# Editing a minibinder against a sorbose-family PTS subunit IIB

The binder covered a largely hydrophobic helix face, with arginines at one end, a loop at the other and a histidine-bearing loop alongside. This surface belongs to the PTS system sorbose subfamily transporter subunit IIB from the Terrabacteria group. All structures and binding effects here were computed rather than measured, and may be mistaken.

Target sequence: MKNIVLTRIDDRLIHGQVVTAWIKQYPINKILIIDDELSQNRLMERIYKAAAPMGVEVLIQSVSEAREFLKEEPVRGENFLVLVKVPEIIESLLKEGIEIEKVILGGMGAKNGRKTFNRNVSASGEEVECFKRIVEGGVEIFYQLVPNDKAVNIRSLF

Starting minibinder: MRTDEQKFQEALEIGKEFYEEYKDNDEVLFLIFYEVYAGFDEVPPETFNYYLKRFFRELDEEFNQ

Structure prediction before any mutation:
């Protein structure tokens, strides 16, 4: 199984200095973005690969590709940040048997069907239920924008 | 660490690769420049505007000359 050192939900993906702060705190040299639409978008793939910090390679995969890829044998020196826009993708990985113990919730923006859940986090009823299922499965989810912030366990927010 | 010119040349390369598809969509062309050139860096407004103007000028010179 690939070595996952950080798993993060942020609908801005690798945008801005927030992601840079996280990759400086962890031995991350690979970012796996898991998103079905982005995996079919050649332009966005080129943009995210080019925008990556020096020394970090970006991979973009569909959910089905990532479920297979993350089960493959680890490569020495490869340390992954798994990055997704929505919690349902994390639940799909867990159902595949991918080992994830902790998730950092960074942000989920407002859109149709979402309501304010926490600071910088809007979620639909279905997304909140997904959070609950993930937490009930023994995975901790912490709201934390940057590494120096106090992490808030989201079970306190239900 | 990439220099401003290196980041600009990478943005321009992607802009050229996708120009024919998005030549009528300045928002997409700007997104290419913005994300690739500025990306994770804070860039002074004057430097940003210099490279932004070069980006569109050099695309125009490449494809409309």
């Amino acid at each position: 199984m690939k070595n996952i050192v950080l798993t993060r939900i942020d609908d801005r993906l690798i945008h801005g200095q927030v992601v840079t702060a996280w990759i400086k705190q962890y031995p991350i040299n690979k970012i796996l973005i898991i998103d079905d639409e982005l995996s079919q978008n050649r332009l966005m793939e080129r943009i995210y690969k080019a925008a990556a910090p020096m020394g970090v390679e970006v991979l973009i995969q569909s959910v089905s590709e990532a479920r297979e890829f993350l089960k493959e044998e680890p490569v020495r020196g490869e340390n992954f940040l798994v990055l997704v826009k929505v919690p349902e993708i994390i639940e799909s990985l867990l159902k595949e048997g991918i080992e994830i113990e902790k998730v950092i919730l960074g942000g989920m923006g407002a859109k149709n069907g979402r309501k304010t859940f926490n600071r910088n986090v809007s979620a639909s009823g279905e997304e909140v239920e997904c959070f609950k299922r993930i937490v009930e499965g023994g995975v901790e989810i912490f709201y934390q924008l940057v590494p120096n912030d106090k992490a808030v366990n989201i079970r306190s927010l239900f | 660490m990439r220099t401003d010119e290196q980041k600009f040349q990478e943005a321009l390369e992607i802009g050229k690769e996708f120009y024919e598809e998005y030549k009528d969509n300045d928002e997409v062309l700007f997104l290419i420049f913005y994300e690739v050139y500025a990306g994770f860096d804070e860039v002074p407004p004057e430097t940003f505007n210099y490279y932004l103007k070069r980006f569109f000028r050099e695309l125009d010179e490449e494809f409309n000359q």

Each mutant was built on and compared with the template, meaning the best design up to that point.

## E10->I, I14->F and F40->L

Binder E10 and I14, in helix 1, lay against target A50 and R46 respectively, while binder loop residue F40 sat among target I14, G16, A51, A52 and P53. The mutant's predicted grip was far looser, and it was dropped. No reliable pose emerged. Crowding at position 14 or loss of the F40 ring could have contributed, but the edits could not be separated.

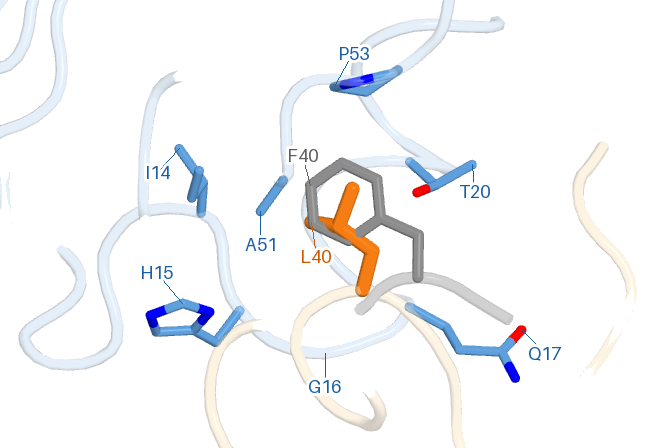
Binder F40->L near target I14, G16, A51 and P53, with the old side chain gray, the new one orange and target residues blue. Here and below, any dashes link polar atoms that lie close in one sampled model; the text follows the consensus of the predictions, so the two can differ.

## R2->K and G39->V

Both binder residues sat in loops: R2 hydrogen-bonded to the backbone of target A50, and G39 grazed target G16. With these edits the binder was expected to bind about as well, so the template stood. Lysine kept the hydrogen bond and leaned on target M54, while valine only brushed target H15 and G16. One long, positively charged donor apparently substituted for another.

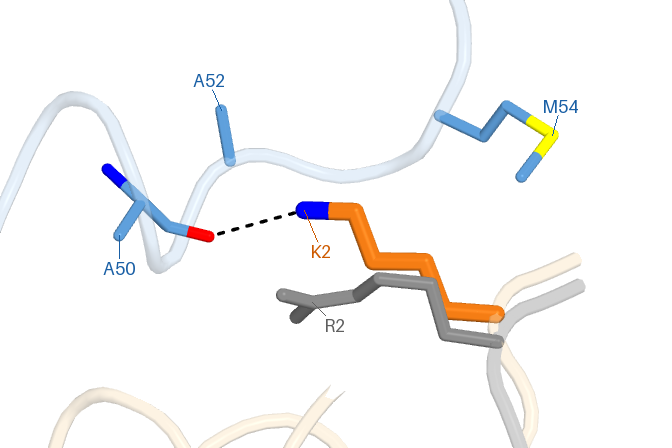
Binder R2->K beside target A50, A52 and M54.

## E13->M, F18->T and Y22->F

Along binder helix 1, E13 skimmed target R46, F18 covered target R42, L43 and R46, and Y22 met L43. Together the edits strongly disfavored complex formation in the prediction, and they were discarded. The binder could not be placed with confidence. F18->T was a reasonable suspect, since threonine cannot cover a leucine and two arginine stems as a ring can.

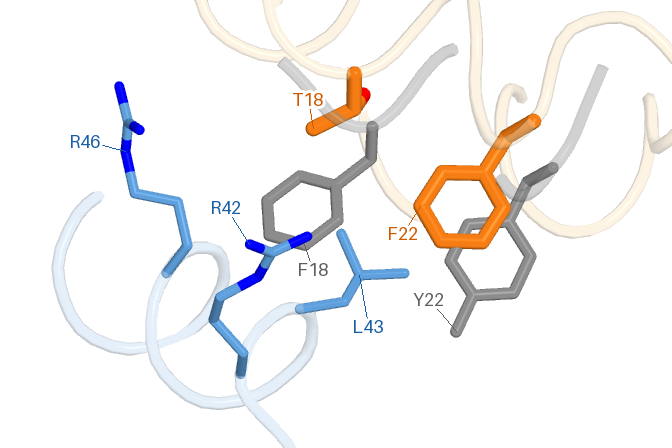
Binder F18->T and Y22->F with target R42, L43 and R46.

## E42->S

Binder loop residue E42 rested against target Q17. The change was predicted to be neutral for binding and was not kept. Serine hardly reached Q17, suggesting that this contact was worth little.

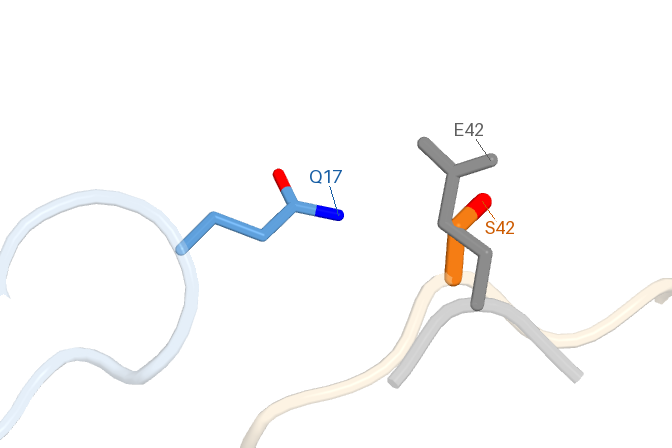
Binder E42->S next to target Q17.

## E42->Q

This edit took the charge off the same binder glutamate beside target Q17 while preserving its length. The modelled grip was neither appreciably tighter nor looser, leaving the template unchanged. Glutamine maintained the contact, so the charge seemed dispensable too.

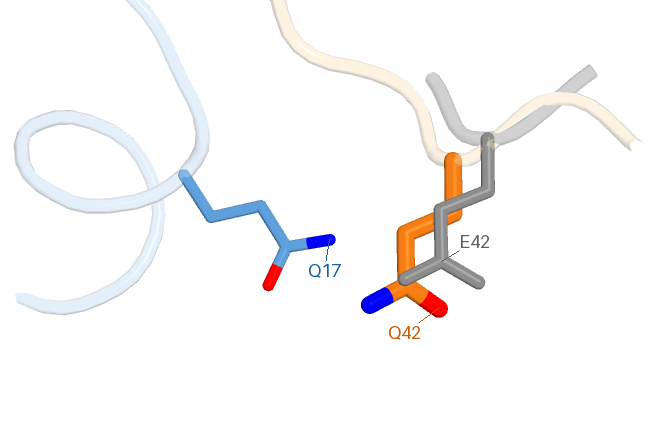
Binder E42->Q next to target Q17.

## M1->E and E42->V

Binder M1, at the chain's tip, grazed target M54, and binder E42 met target Q17. This mutant was expected to bind much as the template did, and neither edit was retained. E1 still only brushed M54, and valine had no lasting target contact. Both positions looked peripheral.

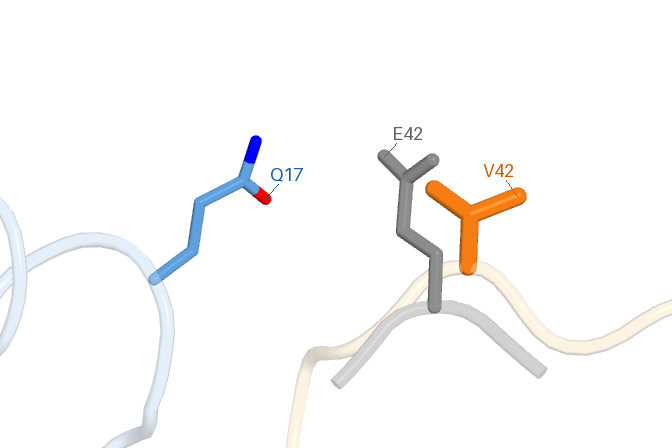
Binder E42->V with target Q17.

## I14->Q, F18->Y and G39->T

Binder I14 leaned on target R46, binder F18 spanned target R42, L43 and R46, and binder G39 skimmed target G16. As modelled, the combination made complex formation far less favorable, and it was rejected. There was no trustworthy pose to inspect. Each edit added a polar group, which may have been costly to bury without a hydrogen-bond partner.

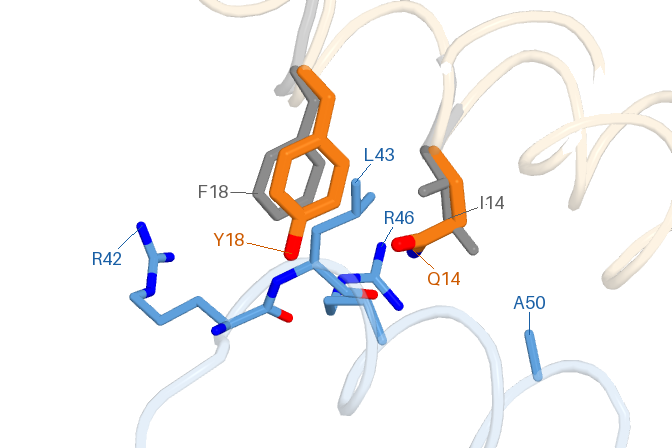
Binder F18->Y and I14->Q, overlaid on the template's pose, near target R42, L43, R46 and A50.

## V28->D, E35->F and F40->D

In binder helix 2, V28 lightly touched target L43 and E35 lay against target I47, while binder F40 bridged the target's G16 and P53 regions. These changes were predicted to hurt binding badly, and the template stayed. No dependable bound arrangement was found. Two aspartates near nonpolar surface could explain this, since carboxylates give up water reluctantly, though the new ring could also have interfered.

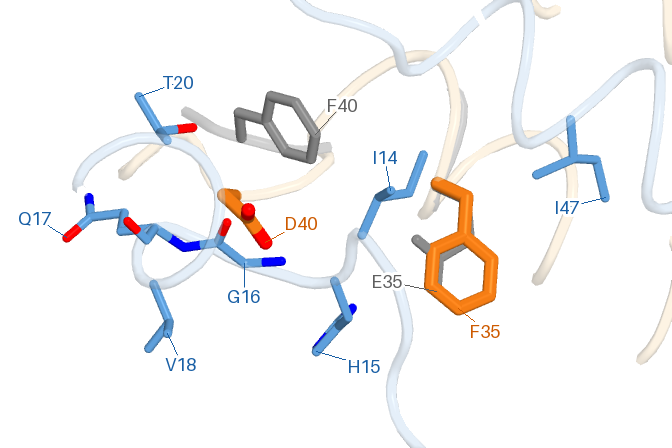
Binder F40->D and E35->F, superimposed on the template's pose, near target I14, H15, G16, Q17 and I47.

## I14->D, E17->W and F40->V

Binder I14 contacted target R46, and its helix neighbor E17 formed salt bridges with target R42 and R46. Binder F40 lay between the target's loops. The computed grip was much weaker, so the mutant was set aside. Its pose was uncertain. Giving up the salt bridges and hydrophobic bulk at both ends of the site was probably too much at once.

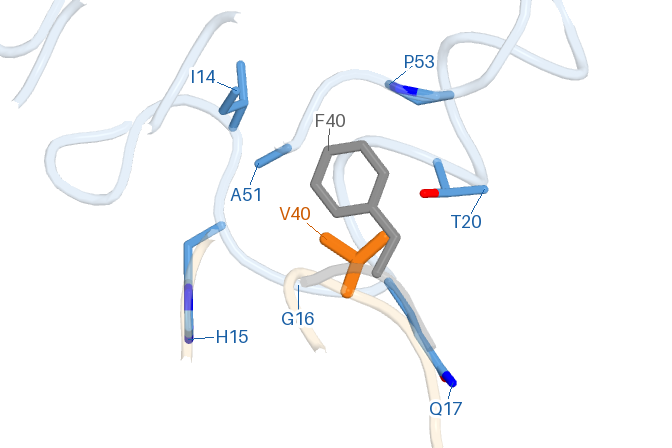
Binder F40->V, laid over the template's pose, among target I14, G16, A51 and P53.

## M1->E and I14->V

Binder M1 only just reached target M54, and binder I14 pressed against target R46. With both edits in place the binder was predicted to bind better, and it became the template. E1 and V14 kept those same contacts, while binder R2 gained a hydrogen bond to the backbone of target A51.

A smaller, still hydrophobic side chain may have let helix 1 settle more comfortably. M1->E had appeared earlier in a neutral pair, which pointed toward valine, but I14->V was never tested alone.

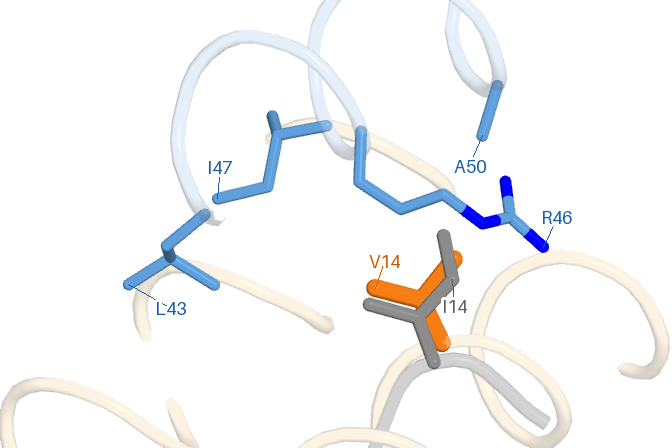
Binder I14->V facing target L43, R46, I47 and A50.

## R2->K, L31->F and E42->V

Binder R2 hydrogen-bonded to the backbone of target A50 and A51. Binder L31, in helix 2, grazed target M44 and I47, and binder E42 touched target Q17. The edits left predicted complex formation about unchanged and were not carried forward.

Lysine bonded to the backbone of target A50 and A52 and met M54, phenylalanine made fuller contact with M44 and I47, and valine rested on Q17. The contacts did not explain why the added packing brought no gain.

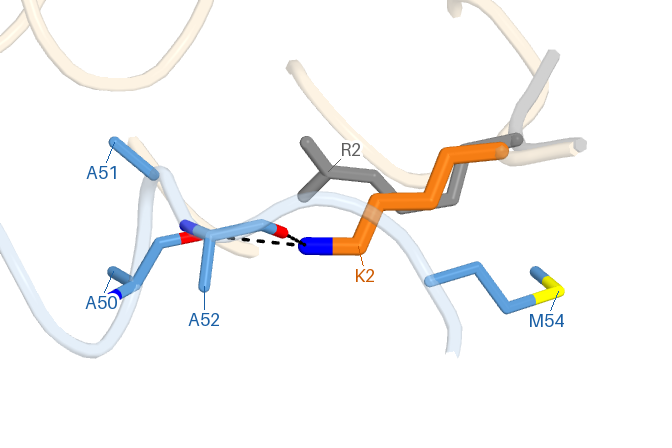
Binder R2->K beside target A50, A51, A52 and M54.

## D26->P, E35->M and A38->S

Of these binder helix 2 residues, only E35 had a steady partner, target I47. The changes were predicted to help binding, and all three entered the template. Methionine lay across target M44, I47 and Y48, while P26 and S38 made no persistent target contact.

The following binder loop also changed partners. F40 left target I14, A51 and A52 to rest against H15 and form a backbone hydrogen bond with it, and binder D41 met target G16. Methionine probably suited the hydrophobic patch better than glutamate, although proline or serine might have helped by shaping the helix ends.

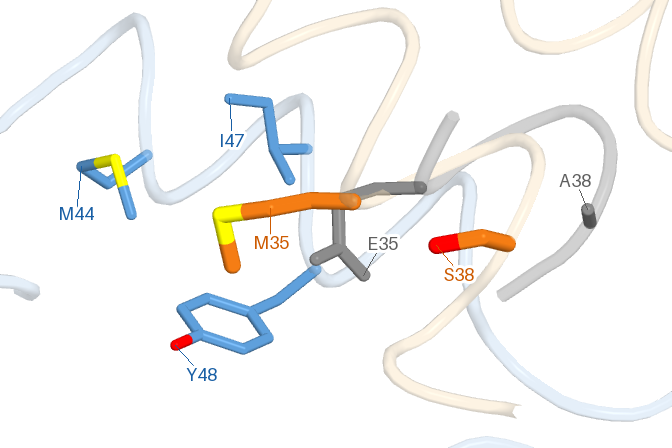
Binder E35->M and A38->S with target M44, I47 and Y48.

## M35->D

Binder M35 had target M44, I47 and Y48 as partners. The mutant's predicted grip was far looser, so methionine stayed. Aspartate reached only I47. Binder F40 traded target H15 for I14, V19 and A51, and binder R2 lost its bond to target A51.

This single edit showed that position 35 mattered in the model. A short, charged side chain presumably left the patch poorly covered while paying to shed its water.

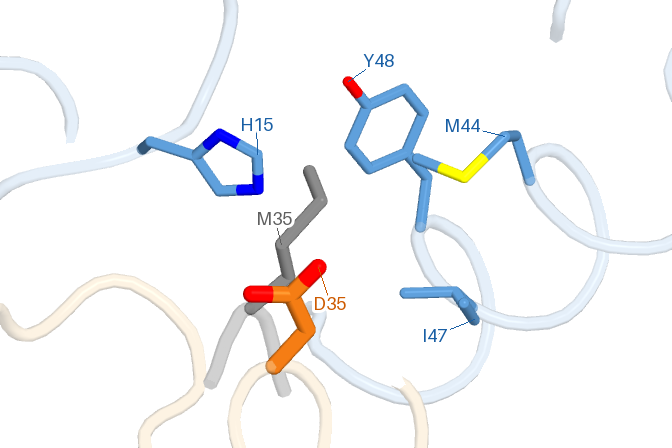
Binder M35->D near target H15, M44, I47 and Y48.

## E10->R

In this template, binder E10 made only glancing contact with target A50. With arginine there, the binder was expected to bind better, and the mutant became the template. R10 lay against A50 and hydrogen-bonded to its backbone, while binder R2 gave up its bonds to target A50 and A51.

Carbonyls at a helix's C-terminal end often lack partners. Arginine can donate hydrogen bonds to them where glutamate cannot, which likely explained the gain.

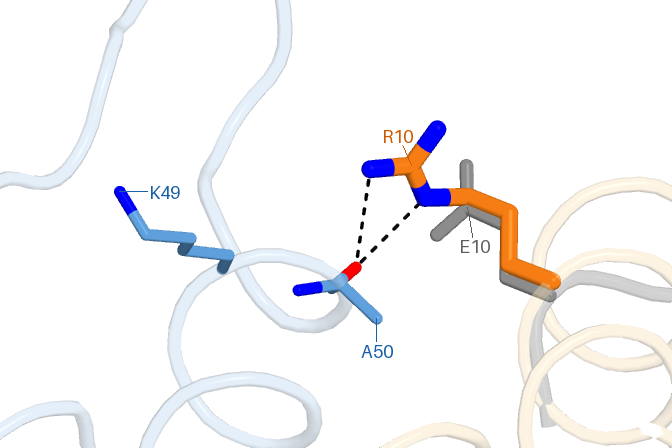
Binder E10->R beside target K49 and A50.

## R2->K and F40->D

Binder R2 now bonded to the backbone of target A52 and touched M54. Binder F40 lay against target R12 and H15, with a backbone hydrogen bond to the latter. The pair was predicted to disfavor complex formation heavily and was dropped.

Lysine bonded to the backbone of target A50 and A52, and aspartate retained only a contact with H15. Binder R10 lost its hold on A50, and the backbone hydrogen bond between binder G39 and target G16 disappeared. Since R2->K had appeared in neutral mutants, losing the ring was the likelier cause, though lysine might now have competed with R10.

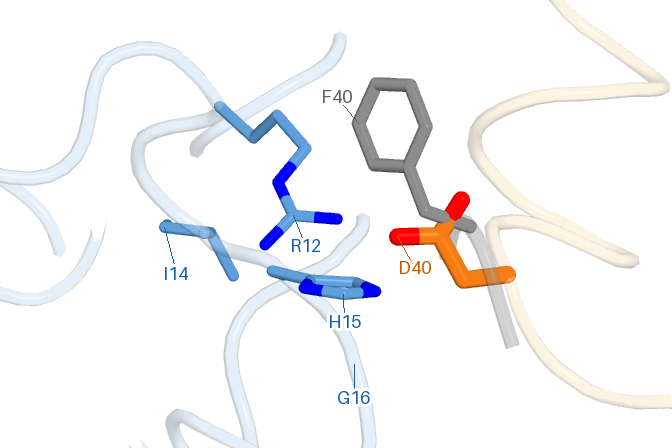
Binder F40->D among target R12, I14, H15 and G16.

## V14->T and V36->Y

Binder V14 sat against target R46, and binder V36, in helix 2, against target I47 and A50. The changes were computed to hurt binding severely, and the template was retained. No convincing pose remained. Tyrosine may have been too large for the space between the helices, and threonine put a hydroxyl where a methyl had been, but neither was tested separately.

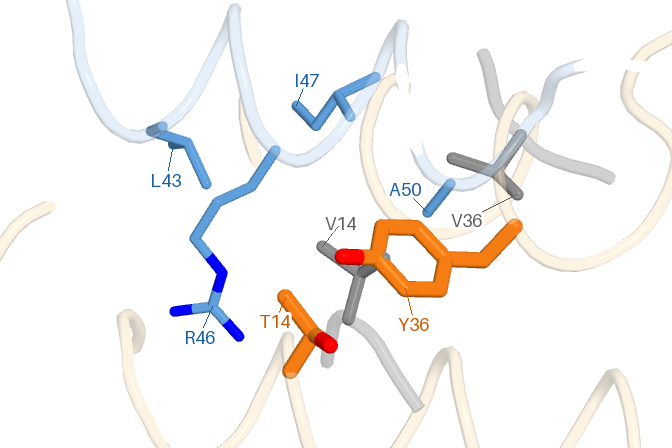
Binder V36->Y and V14->T facing target L43, R46, I47 and A50.

## The final design: M1->E, E10->R, I14->V, D26->P, E35->M and A38->S

The best design was the template left by E10->R. It was predicted to bind far better than the start, with a confidently modelled interface.

Final sequence: ERTDEQKFQRALEVGKEFYEEYKDNPEVLFLIFYMVYSGFDEVPPETFNYYLKRFFRELDEEFNQ

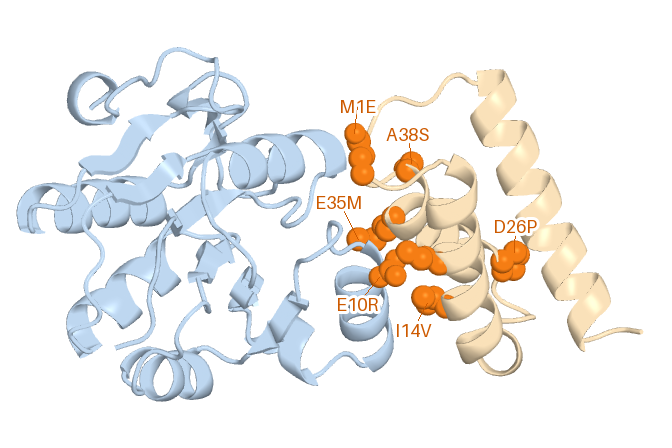
The whole final complex, with the target pale blue, the binder pale orange and side chains that differ from the start as orange spheres.

## What this target wanted from a binder

The predictions favored nonpolar cover for the target helix. Binder M35 supplied a long, flexible side chain over target M44, I47 and Y48. Binder F18, Y22 and I32 surrounded target L43, and the binder's compact V14 and V36 fitted against the same helix.

At the edges, they favored binder R10 as a donor to the backbone of target A50. The best model also paired binder E13 and E17 with target R46, and binder E21 with target R42. The binder's G39, aromatic F40 and D41 held target H15 to Q17 through hydrogen bonds involving backbone atoms. Binder position 42 tolerated varied side chains.

The clearest thing to avoid was aspartate at binder position 35. Replacing F18 or F40, making position 14 polar or aromatic, and putting tyrosine at 36 all accompanied large predicted losses, though always alongside other edits.